Researcher: A cysteine sits in the middle of this site, on a helix beside a loop. The target is the TipAS antibiotic-recognition domain-containing protein from the Pseudomonas syringae group, and the design is a 76-residue minibinder.

Target sequence: MLETMSEKEAKDIRGRYLENYIKDFDQTICRMYDNFHDFKQQLFYLNTELSKKHFGFTLGFNQDIQVTDPDEVLTPAEFTYLTEKLNERQQLKEDLRAHAKIVMTLLDHYTEKFGDQHTLNLENYSKVIDYGQIFSRNHIGNFMDTIIYQIERYAPKREEEPKPLVDVHV

Starting binder: MSEEKLETVALVLRKLIEAVKEGKISPEEARLVLLGVIIHLEGTPEEEFDPEDYADLDVTNPSVQFFFMYRVKKLQ

Predicted starting complex, target first:
Amino acid sequence: MLETMSEKEAKDIRGRYLENYIKDFDQTICRMYDNFHDFKQQLFYLNTELSKKHFGFTLGFNQDIQVTDPDEVLTPAEFTYLTEKLNERQQLKEDLRAHAKIVMTLLDHYTEKFGDQHTLNLENYSKVIDYGQIFSRNHIGNFMDTIIYQIERYAPKREEEPKPLVDVHV
Amino acid sequence: MSEEKLETVALVLRKLIEAVKEGKISPEEARLVLLGVIIHLEGTPEEEFDPEDYADLDVTNPSVQFFFMYRVKKLQ
Repeated sequence: MLETMSEKEAKDIRGRYLENYIKDFDQTICRMYDNFHDFKQQLFYLNTELSKKHFGFTLGFNQDIQVTDPDEVLTPAEFTYLTEKLNERQQLKEDLRAHAKIVMTLLDHYTEKFGDQHTLNLENYSKVIDYGQIFSRNHIGNFMDTIIYQIERYAPKREEEPKPLVDVHV
Repeated sequence: MSEEKLETVALVLRKLIEAVKEGKISPEEARLVLLGVIIHLEGTPEEEFDPEDYADLDVTNPSVQFFFMYRVKKLQ
């Protein structure tokens, strides 16, 4: 039984815990980038015109890969094709599920970086996080900062607590 | 790309990251070198390459460093 820990010891344990999650975040998202990059390279040879369109993916509430099309450039047939083909990539799907859990854990515990104003869960993940944007040239390597941006912009805020009233003694 | 060229790119990137960490190269100078590496890592056709797409690339960001070292390791 841990009876007490010094404030320094508790801070050190939390720091190591967060470092491990950040490392897992980086390793997992790099595998996802690599898989998606390979997907797009293969797509270039199978359907060059489709490969040049901007599209991405996210985690659907059913925990399958959901295609994103923020510029509305995909035909319904292209959308269906990409959805089928991305979901065939079992390792990408497993990494995406793992990464989503890491992101939600970091949002709950890494308040120094993520703040504490927003909620992210399996029900809203697909409306907030878009890996097509995260993996874009403008954001390459800046994956966590881009995810923080997406959370701040698209995730619902926590319900506000009642504000204290200015008390006037009457 | 030949195996010798890949080994050279990996060495250059590792040295670049070390030099940035040691303050021997400015982040802006490192960004210019990294742009050359990006062409090879991403396979971007020269006619589609636009250095302004990477204007916000920050080589002092540990996640950026990790990503590029990861990508270079995959080439080996």

Modeller: All structures and binding effects here come from computation, not measurement. The binder's fourth helix lies against that cysteine, target C30, and the target loop around I140. Each mutant is compared with its parent, the best design so far.

Researcher: Does binding get worse or better with S63T and K73A?

Modeller: Worse, most likely. In helix 4, binder S63 hydrogen-bonds to target D26, while K73 has no lasting contact. The mutant cannot be placed reliably, and neither edit can be singled out.

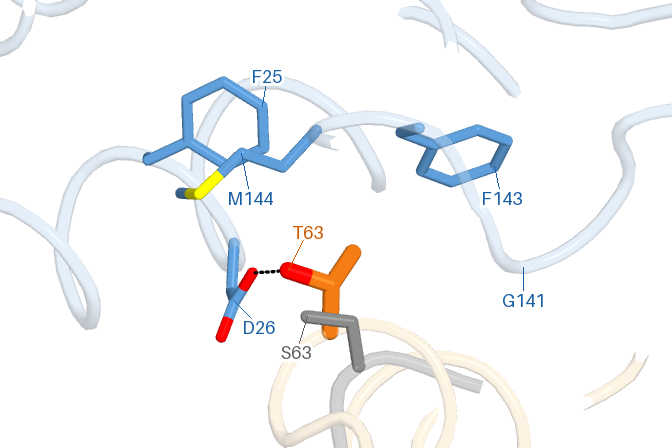
S63T, with the old side chain gray, the new one orange, and target residues including D26 and F143 blue. Dashes in these pictures mark polar contacts in a single prediction; the description keeps to bonds found in a majority of the models.

Researcher: Is the interaction likely to be reinforced by S63M with K74Q?

Modeller: No, likely undermined badly, with no dependable pose. Methionine lacks the hydroxyl that bonds to target D26, and glutamine lacks the charge for K74's salt bridge to target D34. Either edit could be responsible.

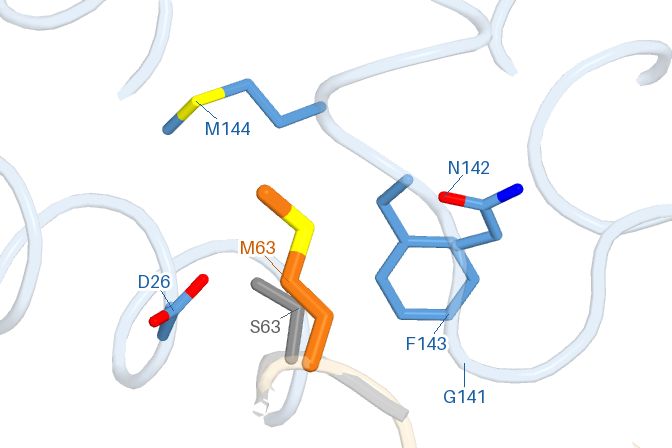
S63M beside target D26, G141 and F143.

Researcher: Is the E48Q, R71K mutant a stronger binder than the parent?

Modeller: No, it is predicted weaker, and its placement is uncertain. Binder loop residue E48 makes a backbone hydrogen bond with target R137, while R71 rests on target Y33 and pairs with D34. Lysine keeps the charge but may miss arginine's reach and flat end.

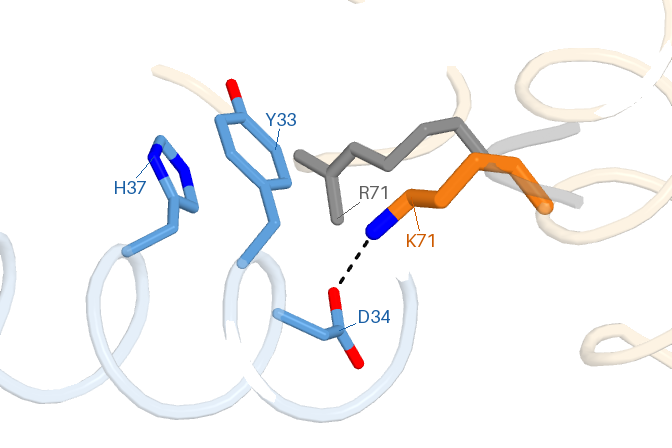
R71K beside target Y33, D34 and H37.

Researcher: Does binding get worse or better with E29K and S63T?

Modeller: Much better, most likely, and both edits carry forward. Binder position 63 trades its bond to target D26 for packing against F143, plausibly through threonine's methyl group. Binder N61, V64 and F68 gain contacts with target D145, N142 and I140 respectively, while binder E42 leaves Y33 and I140, and Y54 leaves R137.

Position 29, in binder helix 2, has no steady contact either way. Yet S63T fares worse alongside K73A, so credit stays with the pair.

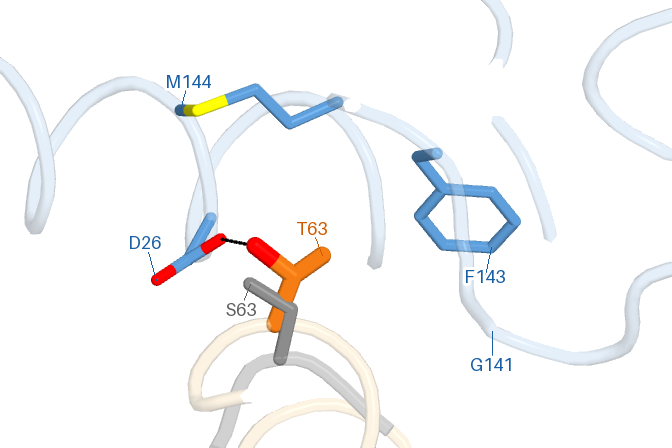
S63T among target D26, G141, F143 and M144.

Researcher: Is F67P likely to reinforce the interaction?

Modeller: No, likely to undermine it severely. Binder F67 nestles among target C30, Y33, I140, G141 and F143. Proline removes the aromatic ring and probably distorts helix 4, and no clear pose emerges.

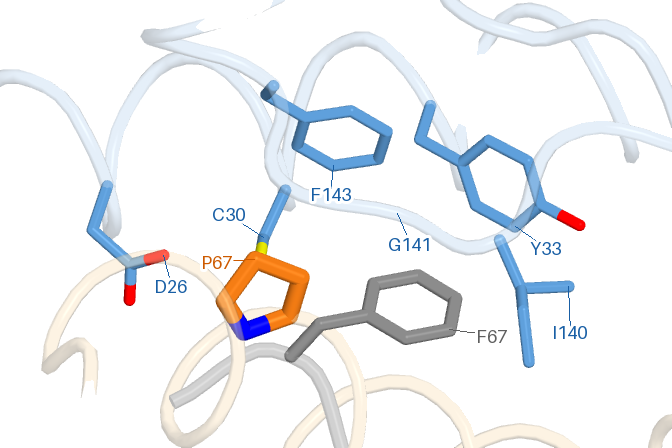
F67P facing target C30, Y33, I140 and F143.

Researcher: Is the K74A mutant stronger than the parent?

Modeller: Yes, predicted stronger, so it becomes the parent. Binder K74 touches target D34 and forms a salt bridge with it, whereas alanine makes no steady contact. The contacts don't explain the gain, though alanine's preference for helices might.

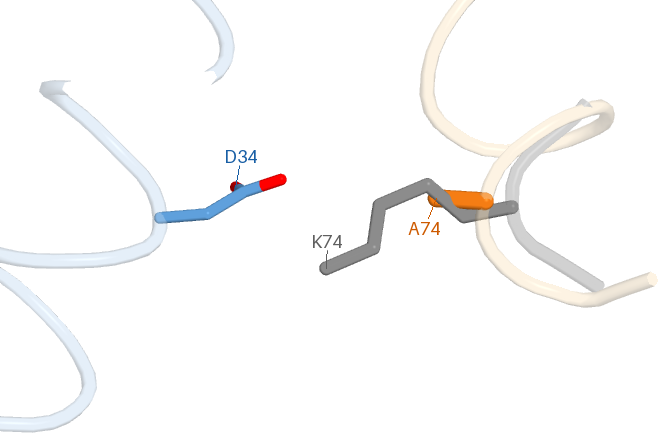
K74A beside target D34.

Researcher: Does H40F make binding worse or better?

Modeller: Much worse, most likely. Binder H40, in helix 2, leans on target Y33, but the phenylalanine finds no stable partner. The binder seems to shift: its E42 bonds to target Y33 and H37, and its D53 to N138, while its N61, T63 and V64 lose contacts along the target's G141 to D145 stretch.

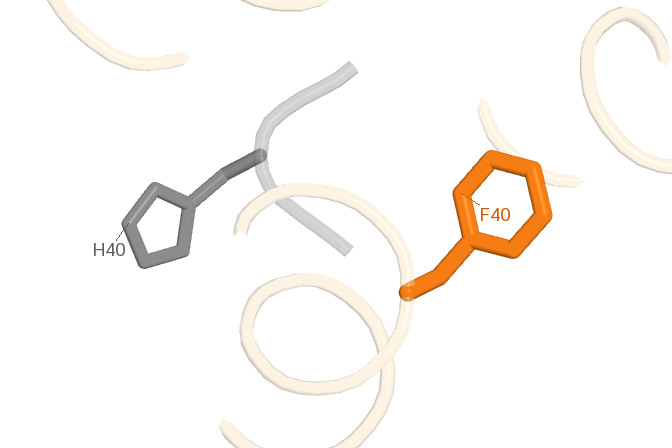
H40F, with the old binder laid onto the new pose and no target residue near enough to draw.

Researcher: Is the interaction likely to be reinforced by E42S?

Modeller: No, likely undermined greatly, leaving no trustworthy pose. Binder E42, in helix 2, has no steady target contact in the parent, so the contacts offer no explanation.

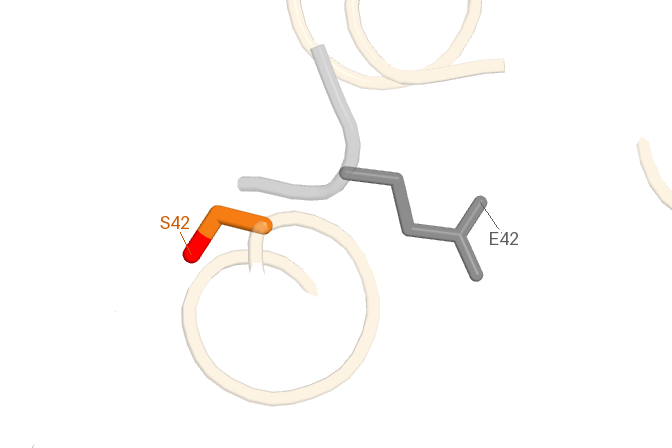
E42S, with no target residue near enough to draw.

Researcher: Is the V64N, F66L mutant stronger than the parent?

Modeller: No, predicted far weaker, with no settled pose. Binder V64 lies against target G141 and N142, bonding to G141 backbone to backbone, and binder F66 covers target D26, Q27 and C30. Polar asparagine and smaller leucine could each spoil that fit.

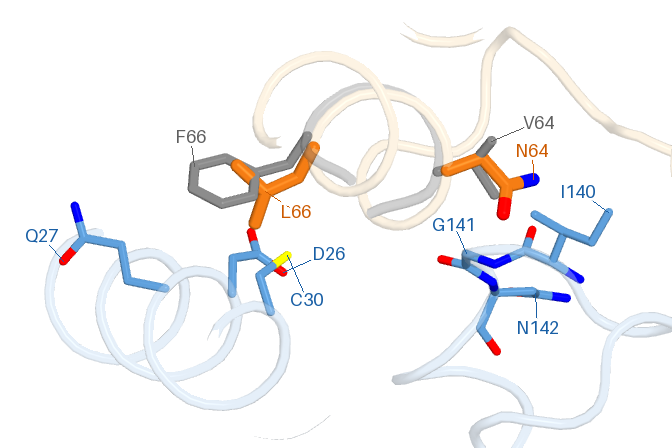
V64N and F66L laid onto the parent's pose, near target D26, Q27, C30, G141 and N142.

Researcher: Does binding get worse or better with D53E and F67K?

Modeller: Much worse, most likely, and the pose is unresolved. Binder D53, in helix 3, forms a salt bridge with target R137, which a longer side chain might strain. Lysine at 67 would bring a charge into a largely nonpolar pocket. Their effects can't be separated.

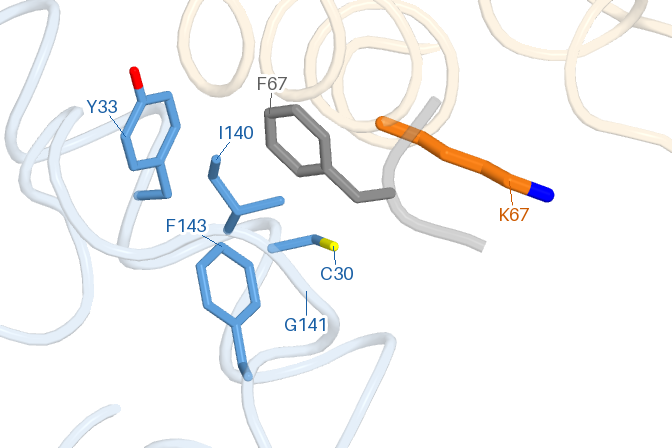
F67K among target C30, Y33, I140 and F143.

Researcher: Is F66L alone likely to reinforce the interaction?

Modeller: No, likely to undermine it heavily, with no reliable placement even though binder V64 is intact. Leucine is hydrophobic too, so target D26, Q27 and C30 seem to need the ring's broad face.

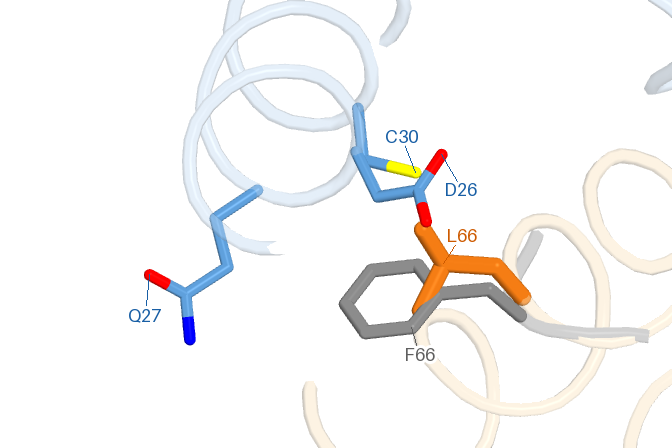
F66L laid onto the parent's pose, beside target D26, Q27 and C30.

Researcher: Is the H40M, Y54L mutant a stronger binder?

Modeller: No, it is predicted weaker. Binder position 40 moves from target Y33 to I140. In helix 3, binder Y54 rests on I140, which leucine only grazes. Either lost ring contact could account for the decline.

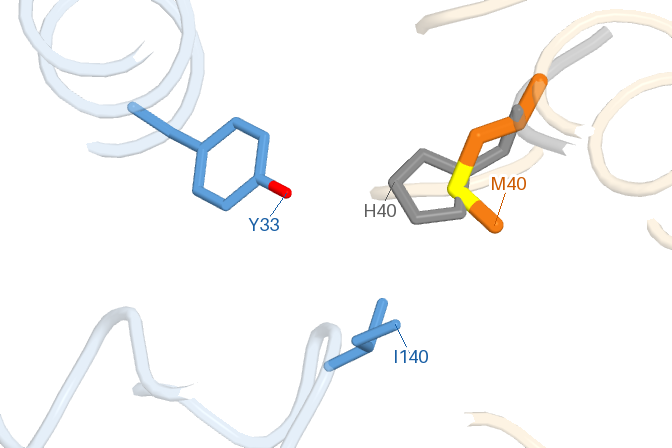
H40M beside target Y33 and I140.

Researcher: Does binding get worse or better with F67D?

Modeller: Much worse, most likely, with no convincing pose. Aspartate is too short to fill the space between target C30, Y33 and I140, and burying its charge is probably costly.

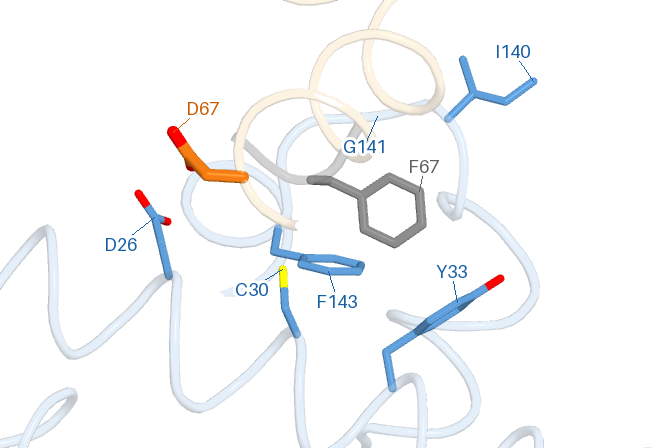
F67D facing target D26, C30, Y33 and I140.

Researcher: Are F67H and Y70H likely to reinforce the interaction?

Modeller: No, likely to undermine it sharply, leaving the placement in doubt. Both original binder rings touch target C30. Histidines are smaller and fairly polar, so they may cover it poorly, though neither edit is isolated.

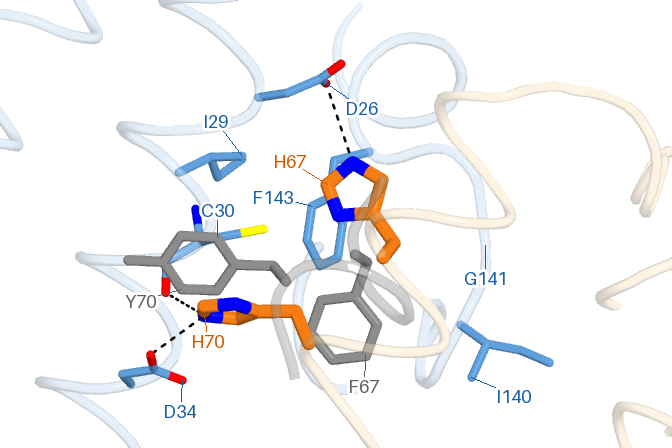
F67H and Y70H around target C30, D34 and I140.

Researcher: Is the F67M mutant stronger than the parent?

Modeller: No, predicted far weaker, again without a firm pose. Methionine is nonpolar and suits helices, which suggests that the pocket between target Y33 and F143 also needs phenylalanine's flat, rigid shape.

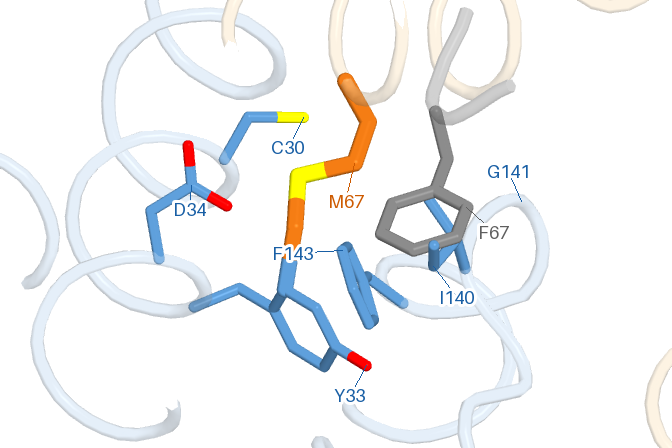
F67M among target C30, Y33, I140 and F143.

Researcher: Does binding get worse or better with H40F and G43Q together?

Modeller: Better, most likely, and both are kept. Binder F40 keeps histidine's contact with target Y33 and adds I140. Binder T63 swaps its packing on target F143 for hydrogen bonds to the G141 and F143 backbone.

Binder G43 only brushes target H37 and Q41, and the glutamine has no steady contact. Since H40F alone fares far worse on the same parent, G43Q makes the difference here, perhaps by steadying helix 2 where glycine leaves it flexible.

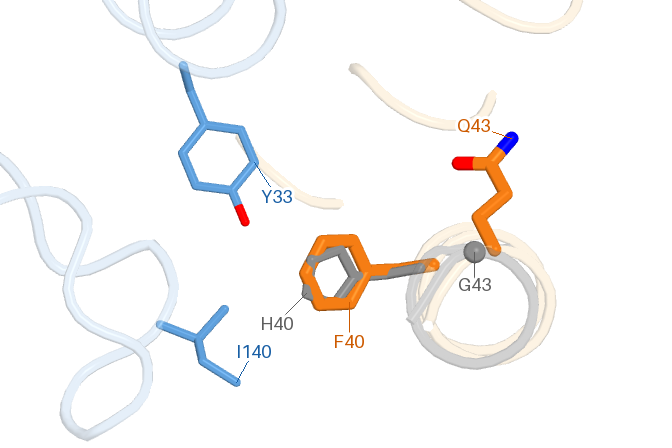
H40F and G43Q with target Y33 and I140.

Researcher: Is the interaction likely to be reinforced by E48R?

Modeller: No, likely undermined. The backbone hydrogen bond with target R137 survives, but binder T63 gives up its bonds to the target backbone and returns to packing against F143. Repulsion between the new arginine and R137 may contribute.

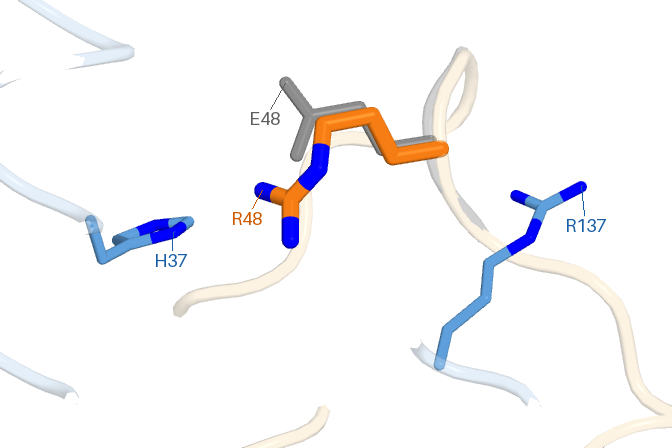
E48R near target H37 and R137.

Researcher: Is the F68I, Y70E mutant stronger than the parent?

Modeller: No, predicted far weaker, with no well-defined pose. Binder F68 lies on target I140, and binder Y70 on target C30. Losing either ring could hurt, as could adding a negative charge near target D34.

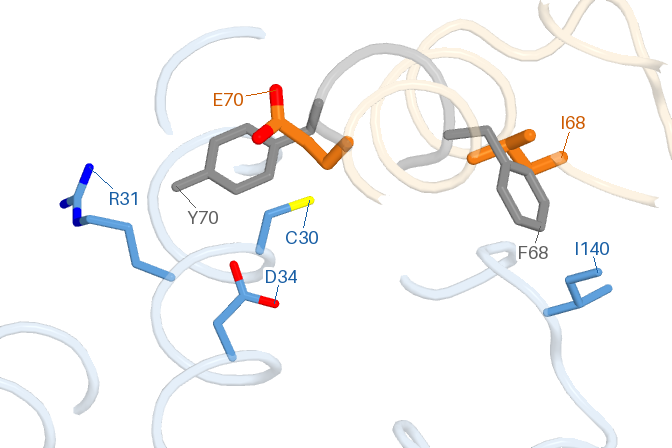
F68I and Y70E near target C30, R31, D34 and I140.

Researcher: Which design is best overall?

Modeller: The one carrying E29K, H40F, G43Q, S63T and K74A. It is predicted to bind far better than the start, with a confidently modelled interface.

Final binder: MSEEKLETVALVLRKLIEAVKEGKISPEKARLVLLGVIIFLEQTPEEEFDPEDYADLDVTNPTVQFFFMYRVKALQ

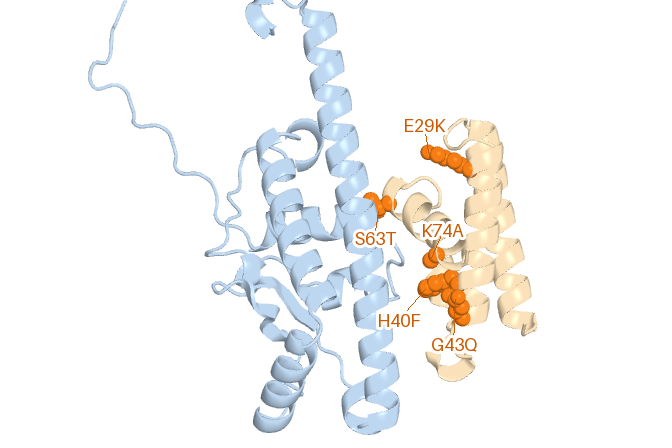
The final complex, with the target pale blue, the binder pale orange, and side chains that differ from the start as orange spheres.

Researcher: What does this target want from a binder?

Modeller: The predictions favor an aromatic face on binder helix 4: phenylalanine at 67 between the target's helix and loop, and phenylalanine at 66 over target D26, Q27 and C30. Binder F68, Y70 and Y54 extend that cover over target I140 and C30, though their support comes from paired edits. Phenylalanine at 40 is favored with glutamine at 43, but not with glycine.

Around that core, they favor binder N61, T63 and V64 hydrogen-bonding along target G141 to D145, with T63 accompanied by K29. They also favor acidic binder residues at 48 and 53 near target R137, and arginine at 71 against target D34, while alanine beats lysine at 74.

They disfavor smaller, flexible or charged replacements for the central rings, a positive charge at 48, and serine at 42, even though that position has no steady contact in the best design.